User: Much of this site on a Streptomyces anti-sigma factor antagonist is greasy helix surface, with charged and polar groups close by. How can an antibody cover the leucines while accommodating their neighbors?

Target: MNTRCPELREGCRVVCPVGEIDLATAPAFREQLRGNDAALPAFVIADLRQVNFIDSSGLQELMKAQTRCEAVGGWVRVVYEHEAVDLLFRLTGYAEQFPRYASVEDARGDRAPEAADG

Starting antibody Fv: VH: QVQLQQSGPGLVKPSQTLSLTCGISGDSITNFVNNWNWLRQSPSRGLEWLGRTLHNVKWYNDYAVSMKSRITINPDTSRNQFSLQLNSVTPEDTAVYYCARFSLLSSGGYGFALDVWGRGTLVTVSS VL: QSVLTQPPSASGTPGQRVTISCSGSSSSSVSSPINWYQQVPGKPPKLLIYYNNNRASGVSDRFSGSKSGTSASLAISGLQSEDEADYYCEAIDTSTYANVFGGGTKLTVL

Backbone model:
């Protein structure tokens, strides 16, 4: 199926971190979200389905990326299905700021985000 | 050192409102990696979670399904405290009430736990 | 509603190893990590173990936790008289996000 978002003139940057996002790995996560281009991406999808742990350092990197993208009319969208990530987002209030998407295709298509897992 | 200090009356008449307050020292009520909870403990029901409040950009509350019609938890950022109001109490609401912090712990995997508790307040509902 | 089931009592003699079980009645409660609390009479509960097997700060390595499928277990090795207390397991119900507790286990040191 096509991967291009209908509302985008450019493709989305998709990042797929694996394992733990914590103080030690947050700088690498930051660089993934920013990419290696001189122009920072306006549309970012963080696919967290292979992430089994994310702490406040990782959450702050998502918020920084969202602030940056929103400043230029873009967005950050998050794909997750792991119960532990869902609980983290719900119990910290990030579920309202980062609604859950079930897949990268859904996040690209601007489909309605899913409600809490369950 | 994070501490929770509970206050409020220990005797409430049936049909009235139970009102308790929990003050927080050593942490901020708006710290998003924590959420702030009320619980109670009685011989008939054991240890029972009542609800929570948390701040991330705005305030969010969750309440136990059995309590939703009667409970309100109110944060007060200026006093760094949060309150419990339970309406229309009956003798079955007699319990030791606790406030507690449910905190994202930084070692190991996902680790929310009730890591700081108030000392408890025995509330008796009796005429 | 999710239920966490614990035996109402457990006992051992000093130096023995004792285990306390906790089992969930629904998939929403058994898929969440389990925490364990100790409560000495007259005091609030105290966190012992979080996320199945992590000891809280200051908790003796005599306490350990594990989880397998729908069951979790708290183990206390080298039992001591000060371990006499009530022990509770706890999880989040993932359908309601409520905290759910077991009924508690009264541990007696003989």
């Amino acid at each position: 199926m096509n991967t291009r978002c209908p509302e985008l003139r450019e493709g989305c940057r998709v990042v797929c971190p694996v394992g733990e996002i914590d103080l030690a790995t947050a700088p690498a996560f930051r660089e993934q979200l920013r990419g290696n281009d001189a122009a920072l991406p306006a549309f970012v999808i963080a696919d967290l389905r292979q992430v089994n742990f994310i702490d406040s350092s990782g959450l702050q990197e998502l918020m920084k990326a969202q602030t940056r993208c929103e400043a230029v009319g873009g967005w950050v969208r998050v794909v997750y299905e792991h119960e532990a990530v869902d609980l983290l987002f719900r119990l910290t209030g990030y579920a309202e700021q980062f609604p859950r998407y079930a897949s990268v295709e859904d996040a690209r298509g601007d489909r309605a985000p899913e409600a809490a897992d369950g | 050192q994070v501490q929770l200090q509970q206050s409020g009356p220990g005797l409430v008449k049936p049909s009235q409102t139970l009102s308790l307050t929990c003050g927080i020292s050593g942490d901020s009520i708006t710290n998003f990696v924590n959420n702030w909870n009320w619980l109670r403990q009685s011989p008939s029901r054991g240890l029972e979670w009542l609800g929570r409040t948390l701040h991330n950009v705005k305030w969010y509350n969750d309440y136990a399904v059995s309590m939703k019609s009667r409970i309100t938890i109110n944060p007060d950022t200026s006093r760094n405290q949060f309150s419990l109001q339970l309406n229309s109490v009956t003798p079955e609401d007699t319990a030791v009430y606790y406030c507690a912090r449910f905190s994202l712990l930084s070692s190991g995997g996902y680790g929310f736990a009730l890591d700081v508790w108030g000392r408890g307040t025995l509330v008796t509902v009796s005429s | 509603q999710s239920v966490l089931t614990q035996p109402p009592s457990a006992s051992g003699t000093p130096g023995q190893r004792v285990t306390i079980s906790c089992s969930g009645s629904s998939s929403s409660s058994v898929s969440s990590p389990i925490n364990w609390y100790q409560q000495v009479p007259g005091k609030p509960p105290k966190l012992l173990i979080y996320y199945n097997n992590n000891r809280a700060s200051g908790v003796s390595d005599r306490f350990s936790g594990s989880k397998s499928g729908t069951s979790a277990s708290l183990a206390i090795s080298g039992l001591q008289s000060e371990d006499e207390a009530d022990y509770y397991c706890e999880a989040i119900d993932t359908s309601t996000y409520a905290n759910v507790f077991g009924g508690g286990t009264k541990l007696t040191v003989l």

Advisor: It has to match nonpolar surface without stranding polar groups. The structures and binding effects here are presumably reasonable guesses from structure prediction, and none is measured. H: and L: mark the antibody's heavy and light chains, each numbered sequentially; unprefixed residues are the target's.

User: How does H:G108→R + L:S31→N compare with the start?

Advisor: It ranks about the same, so the start remains the current lead. H:G108, in CDR-H3, only grazes F53, whereas arginine forms salt bridges with E20 and D22. In CDR-L1, asparagine loses the hydrogen bond from L:S31 to E83. Gain and loss may cancel.

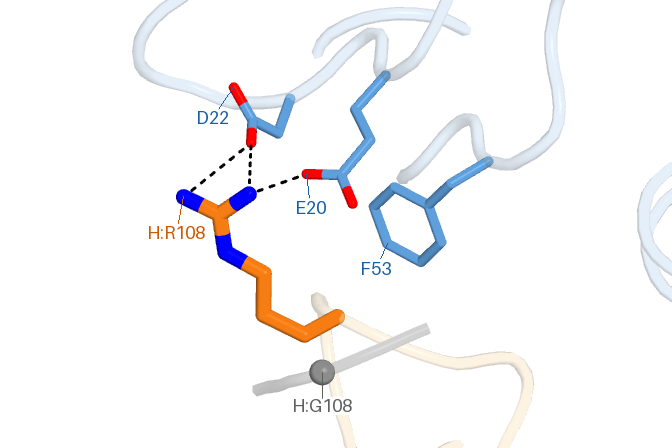
H:G108→R near E20, D22 and F53, with the old side chain gray, the new one orange and target residues blue. Here and below, any dashes link polar atoms that lie close in one sampled model; the description keeps to bonds found in a majority of the models.

User: What about H:R52→D + L:S28→T?

Advisor: This candidate ranks far worse, and its placement on the target is uncertain. H:R52, in CDR-H2, only brushes L91, and L:S28 has no consistent target contact, so the contacts don't explain the drop.

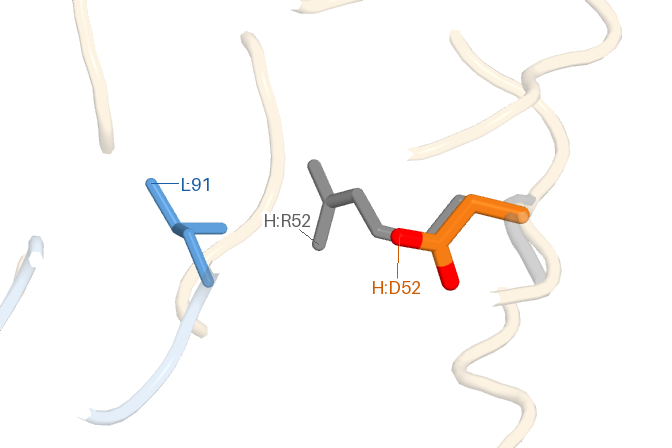
H:R52→D beside L91, overlaid on the earlier pose.

User: And H:F32→L + H:N56→L?

Advisor: The pair is expected to reduce affinity. H:F32, in CDR-H1, rests against S56 and Y94, while H:N56, in CDR-H2, lies against G93 and hydrogen-bonds to Q97 and the T92 backbone. No reliable pose emerges, but leucine's side chain cannot supply those bonds, which may matter.

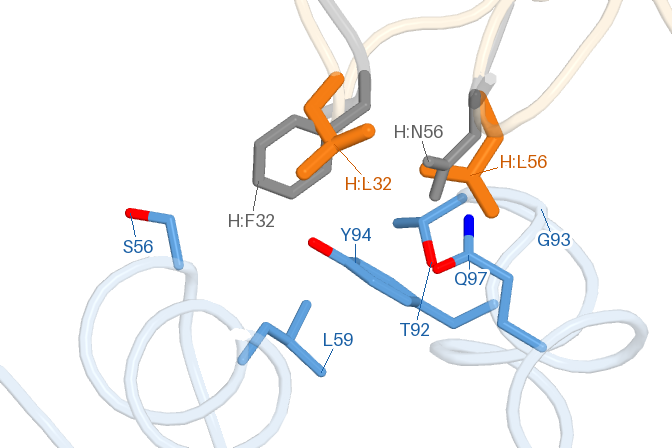
H:F32→L + H:N56→L overlaid on the earlier pose, near S56, T92, Y94 and Q97.

User: How does H:Y60→N + L:S32→N fare?

Advisor: It ranks worse. H:Y60 lays its ring against G93 and E96, and L:S32 just skims E83 and L87. Losing the ring's broad surface is a plausible cost, though the new arrangement is unresolved.

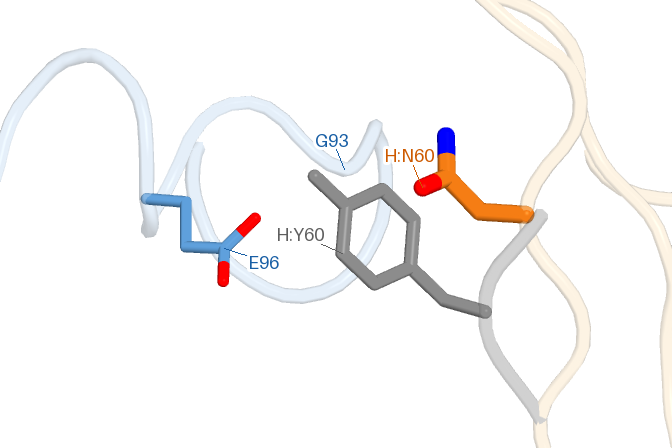
H:Y60→N beside G93 and E96.

User: What happens with H:N56→L + L:Y97→Q?

Advisor: A large reduction in affinity is expected. L:Y97, in CDR-L3, hydrogen-bonds to D86 and leans on L87 and R90. Glutamine offers less nonpolar surface, and leucine again removes the amide of H:N56. With no dependable pose, either substitution could be responsible.

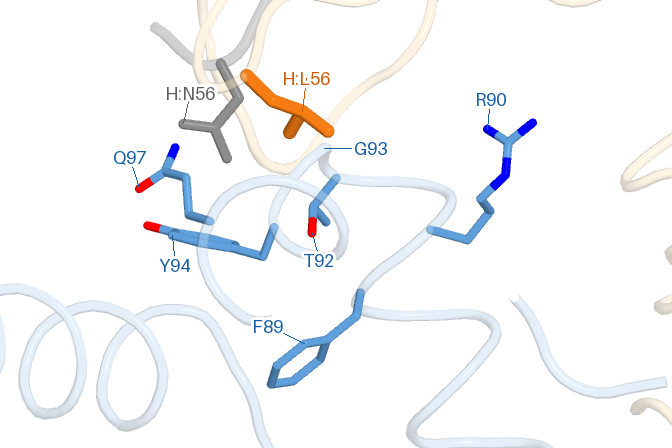
H:N56→L overlaid on the earlier pose, near T92, G93 and Q97.

User: And H:L104→K + L:T94→V?

Advisor: That ranks worse, without a clear binding geometry. H:L104, in CDR-H3, meets L88, and L:T94, in CDR-L3, meets E83 and L87. Lysine may bring an unwelcome charge to a greasy patch, while valine keeps threonine's shape but drops its hydroxyl.

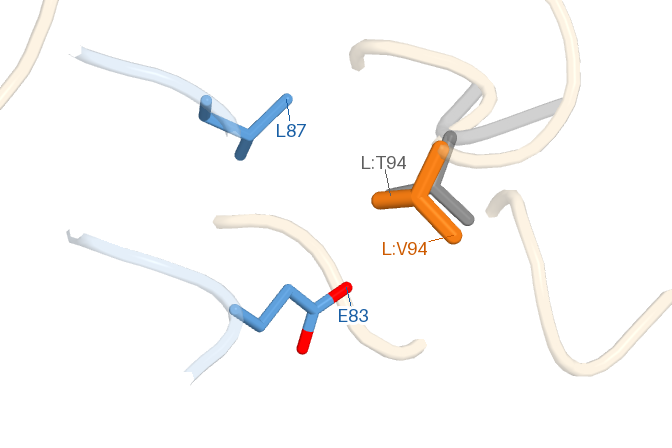
L:T94→V beside E83 and L87.

User: What does L:S31→Y + L:Y97→R do?

Advisor: It is expected to reduce affinity sharply, and the complex cannot be placed with confidence. A bulky ring replaces the serine that bonds to E83. Arginine could in principle pair with D86, as tyrosine's hydroxyl does, but R90 might repel it.

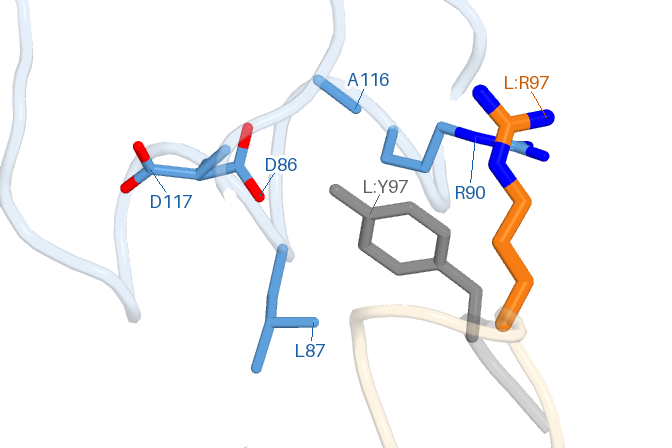
L:Y97→R overlaid on the earlier pose, near D86, L87 and R90.

User: How about H:G108→A + L:Y97→K?

Advisor: This ranks far worse, also with an uncertain pose. Alanine adds a methyl near F53, where arginine seems tolerable, so suspicion falls on lysine. Like glutamine and arginine, it puts a flexible polar chain where a ring meets L87 and R90, though none of them appears alone.

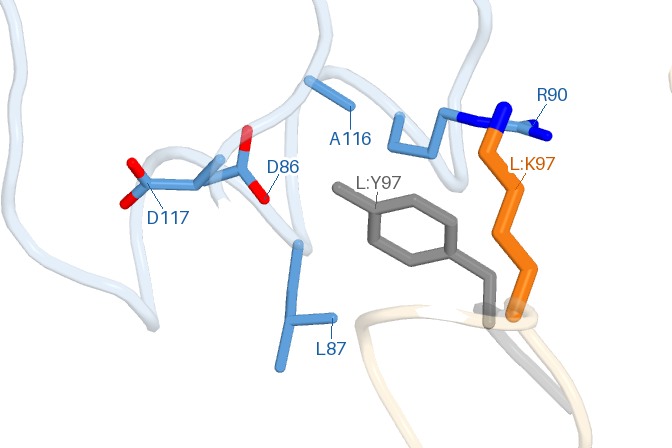
L:Y97→K overlaid on the earlier pose, near D86, L87 and R90.

User: What about H:Y110→F + H:F112→M, both in CDR-H3?

Advisor: The pair is expected to enhance affinity greatly and becomes the current lead. H:F110 gives up tyrosine's hydrogen bonds to the F53 and I54 backbone, keeps its contacts with N52, F53, A84, V85 and L88, and now also presses against V51 and I54. H:M112 covers L88, L91 and T92, as phenylalanine does.

Elsewhere, H:V33 gains S56, H:L104 gains D55 and L:Y51 gains A84, while L:Y97 loses its bond to D86. A less polar ring and a pliable methionine may let the loop settle more closely, but their shares cannot be separated.

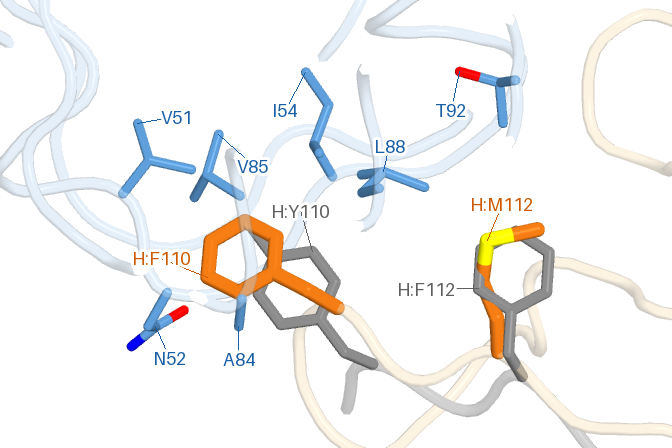
H:Y110→F + H:F112→M among V51, I54, A84, L88 and T92.

User: From there, how does H:L54→N + H:F102→M do?

Advisor: It ranks far worse. H:L54, in CDR-H2, sits against T92, whereas asparagine only grazes L91, T92 and G93. Methionine preserves the CDR-H3 contact with L91, but L:T94 loses L87. Looser nonpolar packing around this helix end is a likely cost.

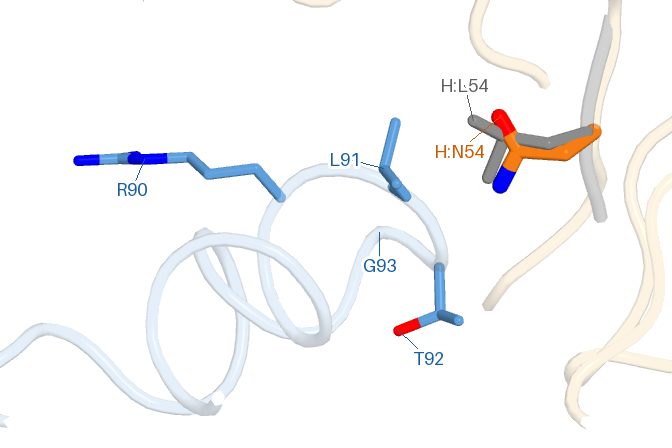
H:L54→N near L91, T92 and G93.

User: And H:F110→L + L:Y51→F?

Advisor: Affinity is expected to fall. Leucine retains F53, I54 and A84 but lets go of V51, N52, V85 and L88. In CDR-L2, phenylalanine loses tyrosine's contact with A84, and the bond from L:S31 to E83 disappears. Both chains give up contacts with no evident compensation.

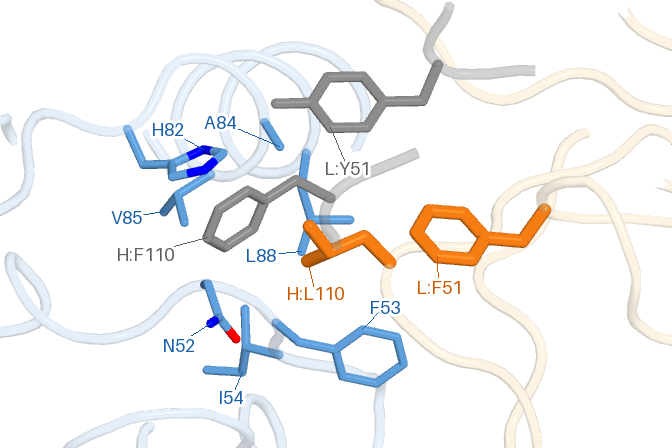
H:F110→L + L:Y51→F near F53, I54, A84 and L88.

User: What comes of H:F102→Y + H:S107→Y?

Advisor: The candidate ranks worse. H:Y102 still meets L91, and H:Y107, like serine, hardly reaches F53. These unchanged CDR-H3 contacts leave the decline unexplained.

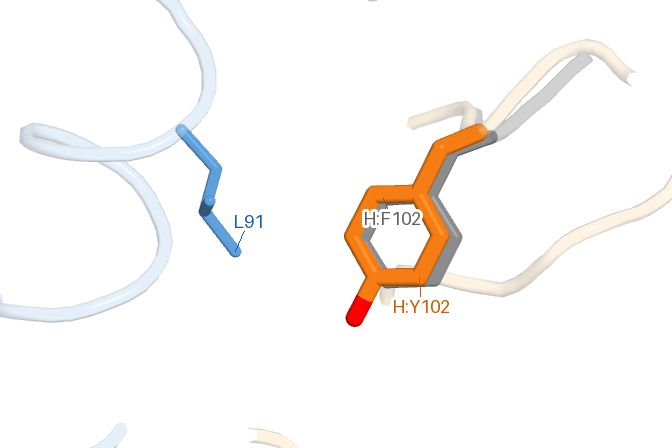
H:F102→Y beside L91.

User: How does H:F110→G + L:P33→L compare?

Advisor: It ranks better and takes over as the current lead. Glycine abandons the ring's extensive packing, leaving a faint touch on F53. In CDR-L1, however, proline's glancing contact with L87 gives way to leucine nestled against E83 and A84, and L:S32 now hydrogen-bonds to E83, including through backbone.

H:L104 also picks up F53, while H:M112 loses T92, L:Y51 loses A84 and L:T94 loses L87. The light chain's new hold may outweigh the missing ring, or glycine may let CDR-H3 resettle.

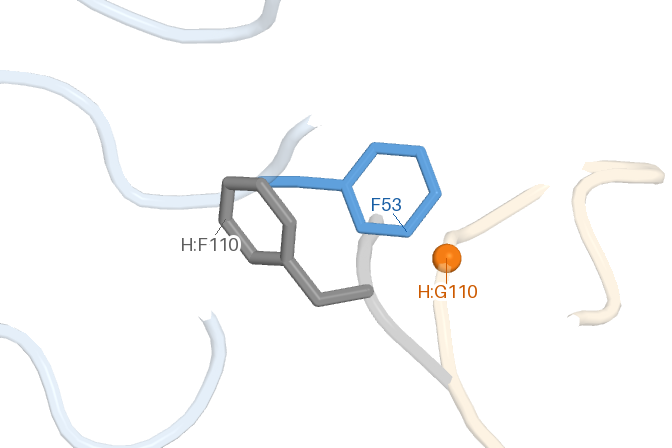
H:F110→G beside F53, with the old binder overlaid on the new pose.

User: What about H:F32→D + L:Y97→P?

Advisor: This is expected to enhance affinity, making it the current lead. In the preceding lead, H:F32 lies against L59, M63 and Y94. Aspartate keeps the Y94 contact and hydrogen-bonds to S56, Q60 and Y94, all able to donate to a carboxylate.

Proline trades tyrosine's contacts with D86, L87 and R90 for one with L91. Unlike the polar replacements in the starting background, it is compact and nonpolar, which may suit that leucine. H:M112 regains T92, L:Y51 regains A84 and L:S31 meets L87. Neither substitution can take sole credit.

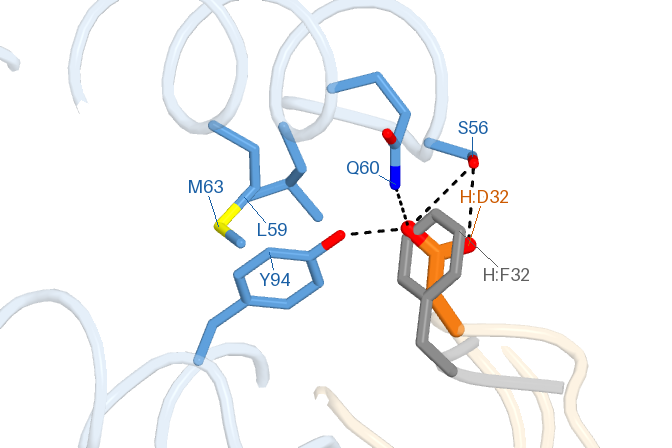
H:F32→D among S56, L59, Q60, M63 and Y94.

User: And H:N56→F + L:I92→L?

Advisor: It ranks far worse and yields no trustworthy pose. H:N56 bonds to the T92 backbone and fits against G93 and Y94; phenylalanine, like leucine, lacks the amide for that bond. Altered branching at L:I92, in CDR-L3, could also disturb its packing with L87 and L91.

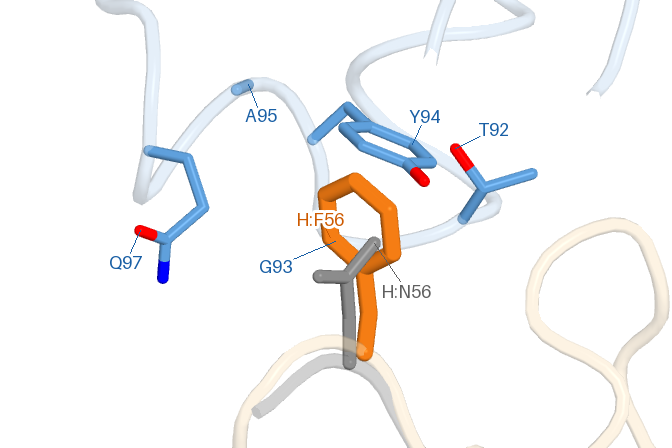
H:N56→F overlaid on the earlier pose, near T92, G93 and Y94.

User: Which design comes out best overall?

Advisor: The one carrying H:F32→D + H:Y110→G + H:F112→M + L:P33→L + L:Y97→P. It ranks far better than the start, with a confidently predicted interface.

Final design: VH: QVQLQQSGPGLVKPSQTLSLTCGISGDSITNDVNNWNWLRQSPSRGLEWLGRTLHNVKWYNDYAVSMKSRITINPDTSRNQFSLQLNSVTPEDTAVYYCARFSLLSSGGGGMALDVWGRGTLVTVSS VL: QSVLTQPPSASGTPGQRVTISCSGSSSSSVSSLINWYQQVPGKPPKLLIYYNNNRASGVSDRFSGSKSGTSASLAISGLQSEDEADYYCEAIDTSTPANVFGGGTKLTVL

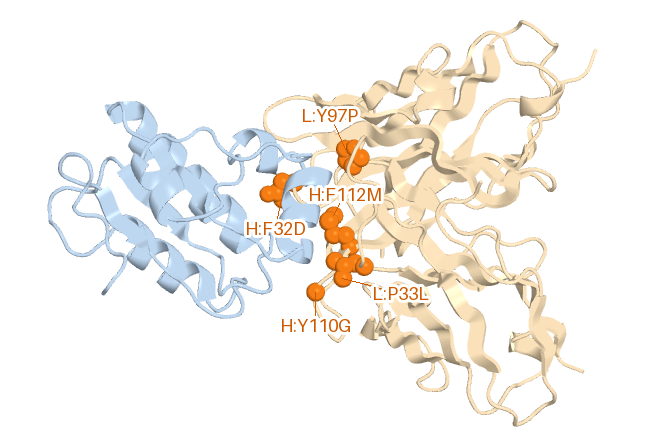
The whole final complex, with the target pale blue, the binder pale orange and side chains that differ from the start as orange spheres.

User: So what does this target want from a binder?

Advisor: The predictions favor nonpolar cover over L87, L88, L91 and T92, supplied by H:L54, H:F102, H:L104, H:M112, L:I92 and L:P97. Around that core, they favor a carboxylate at H:32 for S56, Q60 and Y94, asparagines at H:35 and H:56 for the L91 and T92 backbone, and H:Y60 against E96. At E83 and A84, they favor L:S32 for hydrogen bonding and L:L33 for packing, a setting in which H:110 needs no ring.

They disfavor greasy residues at H:56, long polar or positive ones at L:97, and polar replacements for H:L54 or H:L104. Because every substitution comes paired with another, each of these preferences remains an inference.